Antibody Fv variants against the P/Homo B domain of rat neuroendocrine convertase 2

The target is the P/Homo B domain of neuroendocrine convertase 2 from Rattus norvegicus.

Target sequence: TVPERFHCVGGSVQNPEKIPPTGKLVLTLQTNACEGKENFVRYLEHVQAVITVNATRRGDLNINMTSPMGTKSILLSRRPRDDDSKVGFDKWPFMTTHTWGEDARGTWTLELGFVGSAPQKGLLKEWTLMLHGTQSA

Starting Fv, numbered sequentially along each chain: VH: QVQLQESGPGLVKPSQTLSLTCSFSGFSLSDSLLAGGWIRQPSGKGLEWLAHIAYDDEKYYNPSLKSRLTISKDTSKNQVSLKITSVTAADTAVYFCARLRRYSLRIDSWGQGTLVTVSS VL: DIQMTQSTSSLSASVGDRVTITCRASQSVDKDLNWYQQKPGKAVKLLIYWSNYLQSGVPSRFSGSGSGTDYTLTISSLQQEDFATYFCQQAEELPLTFGQGTKLEIK

Computed backbone of the complex, before any changes:
Amino acid sequence: TVPERFHCVGGSVQNPEKIPPTGKLVLTLQTNACEGKENFVRYLEHVQAVITVNATRRGDLNINMTSPMGTKSILLSRRPRDDDSKVGFDKWPFMTTHTWGEDARGTWTLELGFVGSAPQKGLLKEWTLMLHGTQSA
Amino acid sequence: QVQLQESGPGLVKPSQTLSLTCSFSGFSLSDSLLAGGWIRQPSGKGLEWLAHIAYDDEKYYNPSLKSRLTISKDTSKNQVSLKITSVTAADTAVYFCARLRRYSLRIDSWGQGTLVTVSS
Amino acid sequence: DIQMTQSTSSLSASVGDRVTITCRASQSVDKDLNWYQQKPGKAVKLLIYWSNYLQSGVPSRFSGSGSGTDYTLTISSLQQEDFATYFCQQAEELPLTFGQGTKLEIK
Repeated sequence: TVPERFHCVGGSVQNPEKIPPTGKLVLTLQTNACEGKENFVRYLEHVQAVITVNATRRGDLNINMTSPMGTKSILLSRRPRDDDSKVGFDKWPFMTTHTWGEDARGTWTLELGFVGSAPQKGLLKEWTLMLHGTQSA
Repeated sequence: QVQLQESGPGLVKPSQTLSLTCSFSGFSLSDSLLAGGWIRQPSGKGLEWLAHIAYDDEKYYNPSLKSRLTISKDTSKNQVSLKITSVTAADTAVYFCARLRRYSLRIDSWGQGTLVTVSS
Repeated sequence: DIQMTQSTSSLSASVGDRVTITCRASQSVDKDLNWYQQKPGKAVKLLIYWSNYLQSGVPSRFSGSGSGTDYTLTISSLQQEDFATYFCQQAEELPLTFGQGTKLEIK
């Protein structure tokens, strides 16, 4: 049988933060994965990071997310041919299945940086964690 | 609620070391997006950034005063301290404790300030 | 170092007026510019960051604009509690530097 699927808004970071021109911006989100509610996600299937970010060249952005169990997912790699996007992403639902079967409760980490030869500037405006999975294994 | 409380000597003699401590509540100095720091304002004059310290002990000093400044933190007490050596009358000011965003460097919380007078 | 200049040191206005305070940087700060309010006996308060983002809890009558070297703070309808000194601050590079302040006096 196939277990019933649920989705949970695990939390949101909405304090705008500058992405440094070298290195990376590191954000964390603590979540209980809706524990105690009907939509509790005990076993992950996929995770979305819904991100709003401004950037001088969005093709130079690199975005990674790390689960509470330490699984690192590349949400966005550098895309040099993304020449015409100077405004970034608006509520873009980046997705990973790398955390399949994991317990989502705990600290999630998001890392944003620029990769490339020219300095860039960016402002992270929002990160919302969307958890999808089951209550039965 | 976020609160910042300065503690300092009030009066310091020239050539001595000025020591200031700030106690933070409502957030933790271990937060990777935050830093603690110090701003001063001499009477009737503008604001001057002195130093800040990030969660990982990375320290930033105003280069005009760097040789005289030492910033440190005690994460277990949620405190940041500043020392200024070899003080003169030019160091008389109101000293503000500050919480900064680590990367954007806006100061999103300030203490009430504590007056330090350097006088014989 | 980036020098921040507020050419007007004192400005008088009446309740209900639209007030604009200017700030000029000695080189581009690329919108990395913050505004603060200082009242006697009170903690300094952040109003605007990144040129035009309103800090949580700040009334919507405050707004910011500008780019490059020239920035403004606008109060759309001045209130009695807005009597204060206003400072700009650049965060483009260290050392962090502030304008000298503009004292807003209510007639």

All structures and outcomes here are computed by a predictive model rather than measured, and real binding may differ.

Consider heavy p.Tyr103His, in CDR-H3, where the tyrosine rests against target Pro20 and Leu25. Relative to the starting design, predicted affinity is neither clearly raised nor lowered, and the start remains the current lead. The histidine lies against target Lys18 instead. Contacts shift elsewhere too: light Trp50 trades target Lys18 for Gly122, and light Tyr53 leaves target Pro16 and moves its hydrogen bond from target Lys125 to Asn54. These gains and losses may roughly cancel.

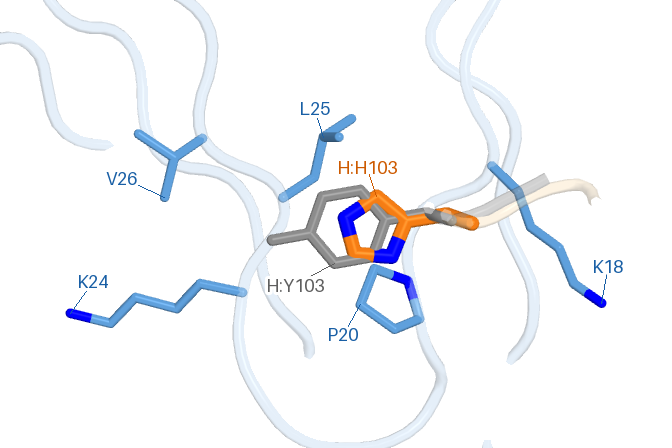
Heavy p.Tyr103His, with the old side chain in gray, the new one in orange, and target Lys18, Pro20, Lys24, Leu25 and Val26 in blue. The close-ups each come from a single predicted structure, whose polar contacts are dashed; a bond that most other predictions lack is treated as absent in the text.

Light p.Ala91Gln replaces a CDR-L3 alanine whose backbone forms a hydrogen bond with target Lys18. The swap is predicted to render the binder far less potent at binding than the current lead, and it is dropped. The mutant cannot be placed reliably on the target. Where the backbone comes so close to the lysine, there may be too little room for glutamine.

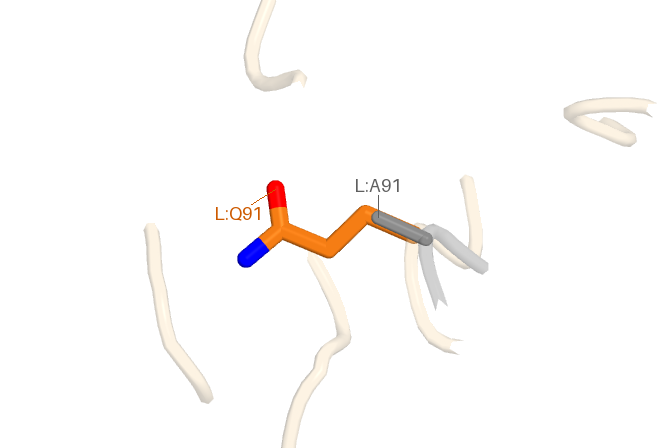
Light p.Ala91Gln, with no target residue near enough to be drawn.

Heavy p.Ser32Arg lengthens a CDR-H1 side chain that only grazes target Val26. With arginine in place, the binder slightly outperforms the current lead in the prediction, and the swap is carried forward. Heavy Arg32 settles against the valine. Since valine has no charge to pair with, the small gain probably comes from the hydrocarbon portion of arginine, which reaches farther than serine.

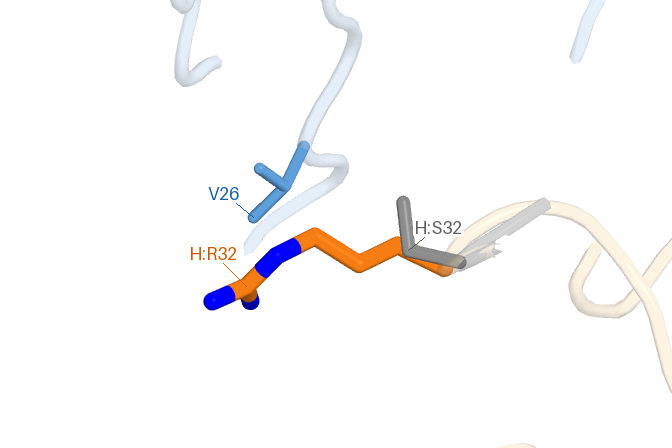
Heavy p.Ser32Arg beside target Val26.

Light p.Tyr53Asp alters a CDR-L2 residue that lies against target Pro16. Against the current lead, the mutant likely loses on modelled binding, and it is set aside. No dependable binding arrangement emerges. Aromatic rings pair well with proline, and a short, charged aspartate is plausibly a poor substitute on this nonpolar surface.

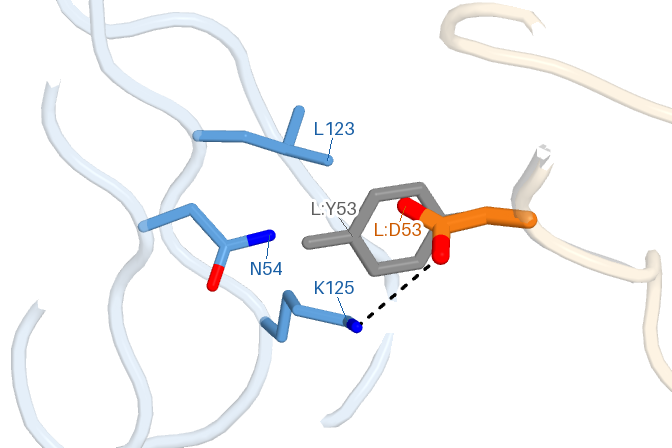
Light p.Tyr53Asp near target Asn54, Leu123 and Lys125, with the old binder superimposed on the new pose.

Consider heavy p.Tyr103Met, which removes the ring that covers target Pro20 and Leu25. Relative to the current lead, predicted affinity is lowered, so tyrosine stays. Methionine keeps target Pro20 and adds Lys18 but gives up Leu25. Heavy Ser104 and light Trp50 both lose target Lys18, and light Tyr53 loses target Pro16. New contacts, including a salt bridge from light Asp32 to target Lys121, apparently do not compensate. A flexible chain may support the surrounding interface less well than a ring does.

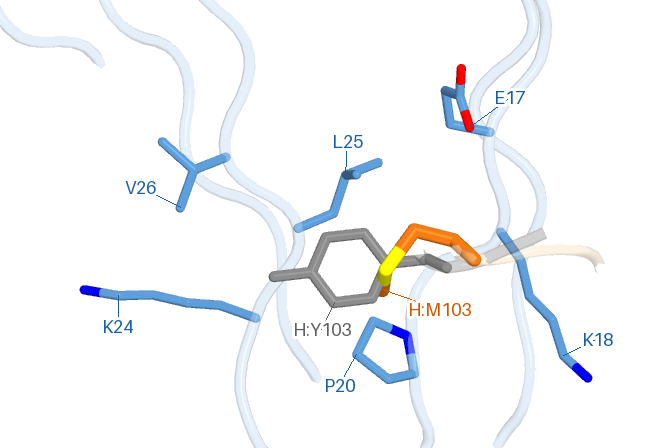
Heavy p.Tyr103Met among target Glu17, Lys18, Pro20, Lys24, Leu25 and Val26.

Light p.Trp50Leu changes a CDR-L2 tryptophan that contacts target Lys18 and Leu123. The swap is expected to render the binder more potent at binding than the current lead, and it is kept alongside heavy Arg32. Leucine retains only the contact with target Leu123, a natural nonpolar partner. Nothing new is gained, so the contacts do not explain the improvement. The bulkier tryptophan may simply fit imperfectly among its present neighbours.

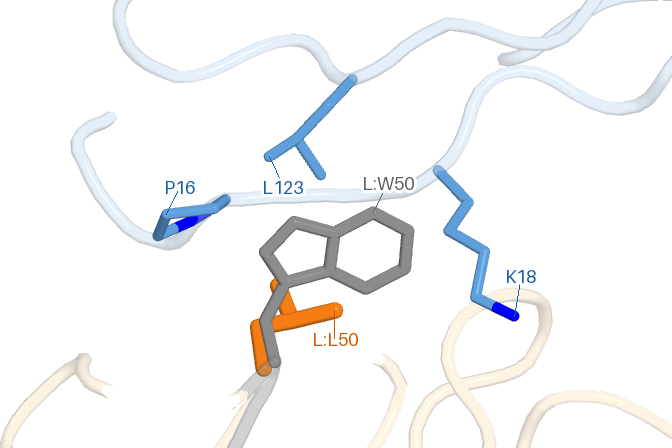
Light p.Trp50Leu with target Pro16, Lys18 and Leu123.

Light p.Tyr53Ile substitutes a branched aliphatic side chain for the ring that meets target Pro16. With isoleucine in place, the binder is predicted to underperform the current lead, which is retained. Isoleucine still touches the proline, but target Lys18 loses both its contact with heavy Tyr103 and its hydrogen bond to the backbone of light Ala91. The cost in this background therefore seems indirect, perhaps arising from a small change in how the Fv sits.

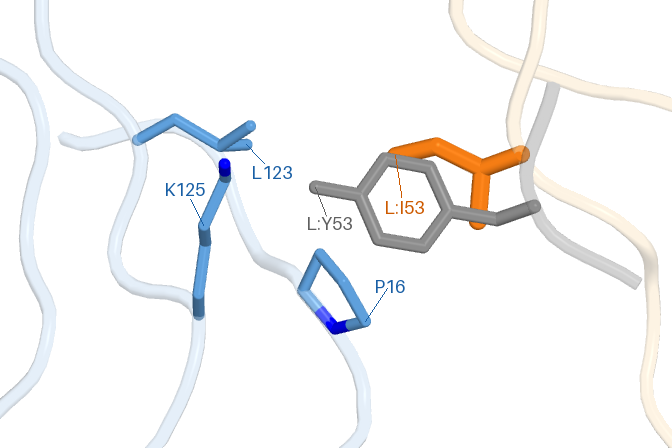
Light p.Tyr53Ile with target Pro16, Leu123 and Lys125.

Heavy p.Ser104His is combined with light p.Asp32Trp, p.Leu50Phe and p.Tyr53Glu. Beforehand, heavy Ser104 and light Asp32 both touch target Lys18, the aspartate forming a salt bridge, while light Leu50 meets target Leu123 and light Tyr53 meets target Pro16. Against the current lead, the mutant likely loses on computed binding by a wide margin, and none of its swaps is kept. The Fv adopts a different pose, with light Trp32 against target Pro20 and Pro21 and the other new residues making no persistent contact. Loss of the salt bridge may contribute, but the effects of the swaps cannot be separated.

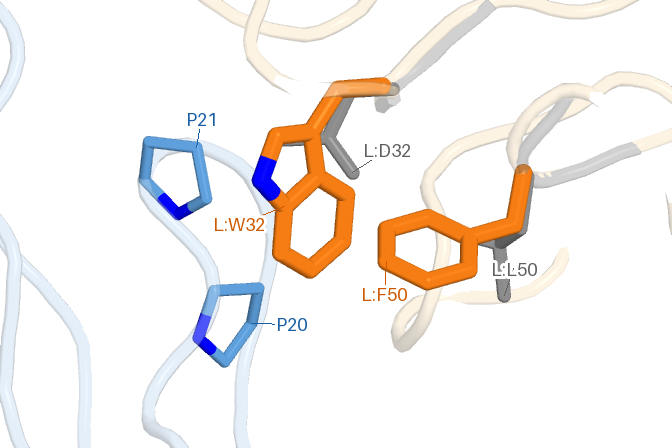
Light p.Asp32Trp and p.Leu50Phe with target Pro20 and Pro21, the old binder being superimposed on the new pose.

Consider light p.Asp32Tyr, which changes only the CDR-L1 aspartate that touches and pairs with target Lys18. Relative to the current lead, predicted affinity is sharply lowered, and the aspartate stays. The mutant has no reliable placement on the target. Tyrosine both removes the negative charge and adds bulk beside the lysine, and either change could be responsible.

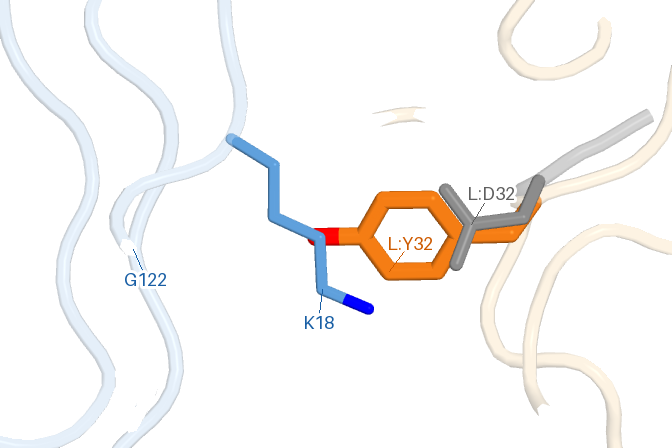
Light p.Asp32Tyr with target Lys18 and Gly122.

Heavy p.Ala35Leu, p.Tyr60Asn and p.Tyr103Asn are combined with light p.Leu50Trp. Heavy Ala35 in CDR-H1 and heavy Tyr60 in CDR-H2 make no lasting target contact, whereas heavy Tyr103 touches target Lys18, Pro20 and Leu25, and light Leu50 touches target Leu123. The set is predicted to render the binder far less potent at binding than the current lead, and it is discarded. The pose is too uncertain to assign contacts. Losing the ring at heavy 103 or crowding the domain at heavy 35 could be at fault, though neither swap is isolated.

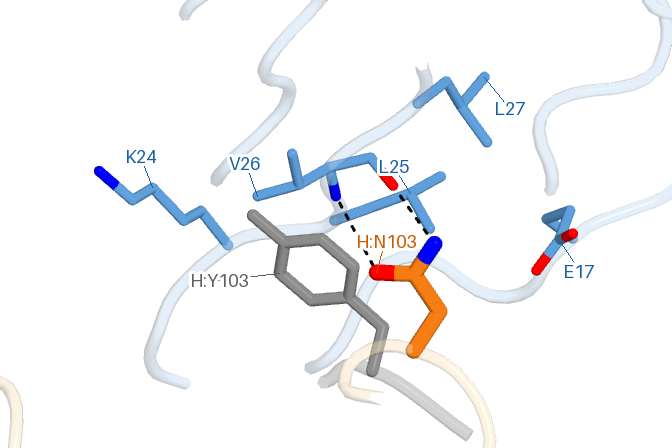
Heavy p.Tyr103Asn near target Glu17, Lys24, Leu25, Val26 and Leu27, with the old binder superimposed on the new pose.

Heavy p.Tyr103His is combined with light p.Leu50Trp, p.Tyr53Ile and p.Ala91Ser. Beforehand, heavy Tyr103 touches target Lys18, Pro20 and Leu25, light Leu50 and Tyr53 meet target Leu123 and Pro16 respectively, and the light Ala91 backbone bonds to target Lys18. With these swaps in place, the binder is predicted to outperform the current lead, and all are carried forward.

Heavy His103 keeps target Lys18 and Pro20. Light Trp50 spreads over target Lys18, Lys121, Gly122 and Leu123, light Ile53 moves to target Leu123, and light Ser91 only brushes target Lys18. Elsewhere, heavy Leu33 reaches target Glu17, heavy Arg106 gains a hydrogen bond to target Asn15, and light Asp30 gains a backbone hydrogen bond to target Lys121, while heavy Ser104 leaves target Lys18. In earlier backgrounds the histidine is neutral and the tryptophan and isoleucine are each disfavored, which suggests that these residues depend on their neighbours for a good fit.

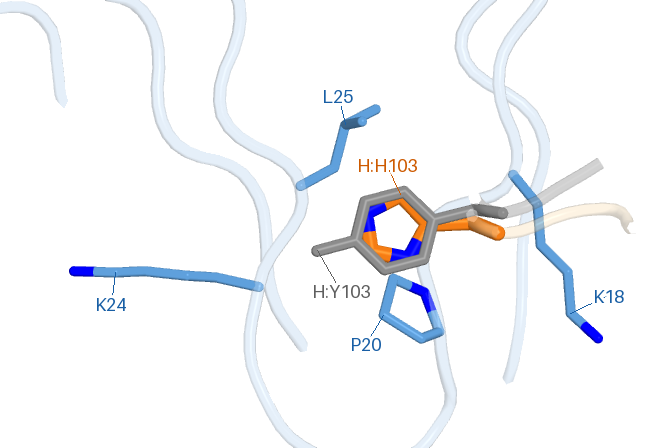
Heavy p.Tyr103His in the combined mutant, with target Lys18, Pro20, Lys24 and Leu25.

Light p.Ser51Ala removes a hydroxyl from a CDR-L2 residue with no consistent target contact. Against the current lead, the mutant likely ties on predicted binding, and serine is retained. Alanine does not engage the target either, so the hydroxyl appears to matter little, even directly beside light Trp50.

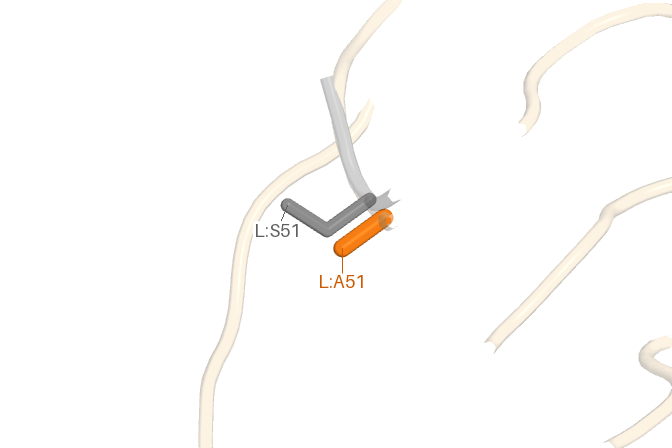
Light p.Ser51Ala, with no target residue close enough to show.

Consider heavy p.His103Tyr, which restores the original residue where histidine touches target Lys18 and Pro20. Relative to the current lead, predicted affinity is lowered, and histidine stays. Tyrosine keeps those contacts and adds target Leu25, but heavy Arg32 loses target Val26 and light Trp50 loses target Gly122. The larger ring may gain local contact at the expense of fit elsewhere. The preference for histidine depends on context, since the two residues tie in the starting design.

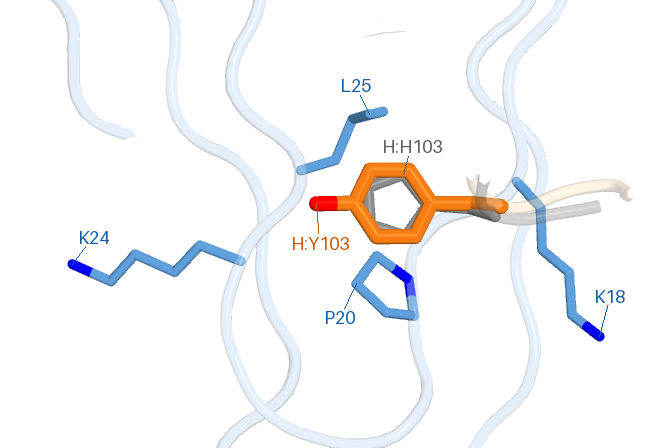
Heavy p.His103Tyr with target Lys18, Pro20, Lys24 and Leu25.

Heavy p.Tyr60Asn, on its own, changes a CDR-H2 residue that has no stable contact with the target. The swap is expected to leave the binder about as potent at binding as the current lead, and it is not adopted. Asparagine likewise stays out of the interface. This makes it an unlikely sole cause of the large predicted loss in the earlier combination that contains it, although the background differs.

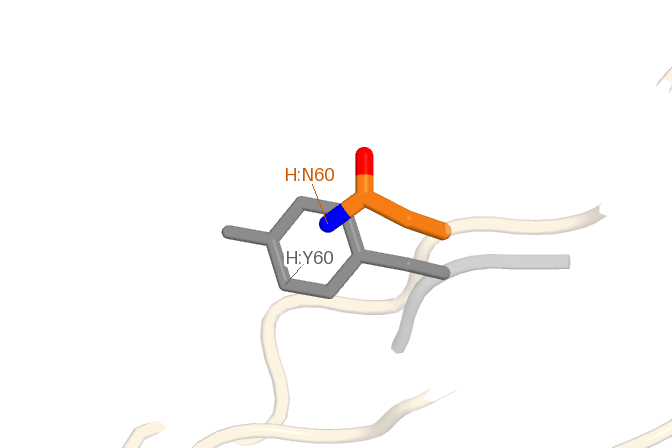
Heavy p.Tyr60Asn, with no target residue within drawing distance.

Light p.Ser91Ala restores alanine where serine makes only glancing contact with target Lys18. With alanine in place, the binder underperforms the current lead in the prediction, so serine stays. Alanine touches the lysine just as lightly, but light Trp50 again loses target Gly122. Serine thus seems to help indirectly, perhaps by supporting the position of the tryptophan while remaining small enough for a site that disfavors glutamine.

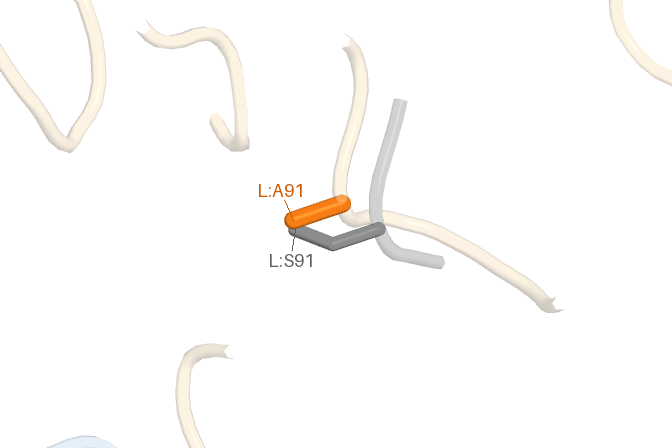
Light p.Ser91Ala, with no target residue near enough to appear.

The best design overall carries heavy p.Ser32Arg and p.Tyr103His with light p.Tyr53Ile and p.Ala91Ser, light position 50 having returned to tryptophan. Its predicted binding is far better than that of the start, and its interface is modelled with confidence.

Final Fv: VH: QVQLQESGPGLVKPSQTLSLTCSFSGFSLSDRLLAGGWIRQPSGKGLEWLAHIAYDDEKYYNPSLKSRLTISKDTSKNQVSLKITSVTAADTAVYFCARLRRHSLRIDSWGQGTLVTVSS VL: DIQMTQSTSSLSASVGDRVTITCRASQSVDKDLNWYQQKPGKAVKLLIYWSNILQSGVPSRFSGSGSGTDYTLTISSLQQEDFATYFCQQSEELPLTFGQGTKLEIK

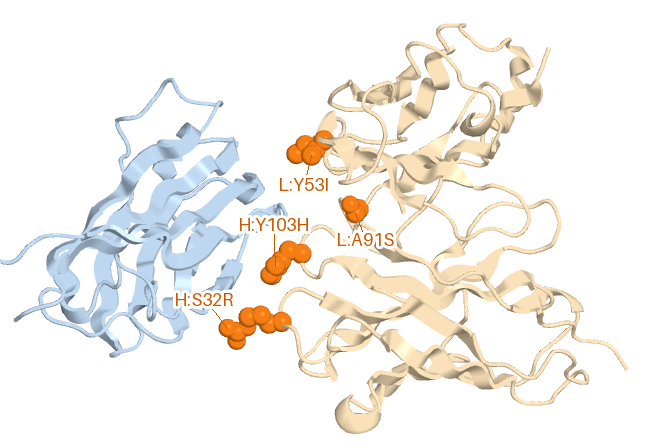
The whole final complex, with the target in pale blue, the binder in pale orange, and side chains that differ from the start as orange spheres.

The predictions favor a binder that complements the charges on this target's strands. Acidic residues face its lysines, with light Asp32 pairing with target Lys18 and Lys121 and light Glu92 with target Lys121, which also makes backbone hydrogen bonds with light Val29 and Asp30. Heavy Arg101 pairs with target Glu17, and heavy Arg106 forms hydrogen bonds with target Asn15 and the Pro16 backbone. Of these binder positions only light 32 is varied, so the roles of the rest are inferred from contacts.

Around the charges, the predictions favor nonpolar cover: a long side chain at heavy 32 for target Val26, heavy Leu33 for target Glu17 and Leu27, and light framework Tyr49 for target Pro16. They favor a compact ring at heavy 103 against target Lys18 and Pro20, a small serine at light 91, and hydrophobic residues at light 50 and 53 around target Leu123. These are best chosen as a set, since light Trp50 and Ile53 come out ahead only in the company of heavy His103 and light Ser91. The predictions disfavor a bulky aromatic at light 32, glutamine at light 91, an acid at light 53 and methionine at heavy 103, and they offer no gain from the swaps tried at light 51 and heavy 60.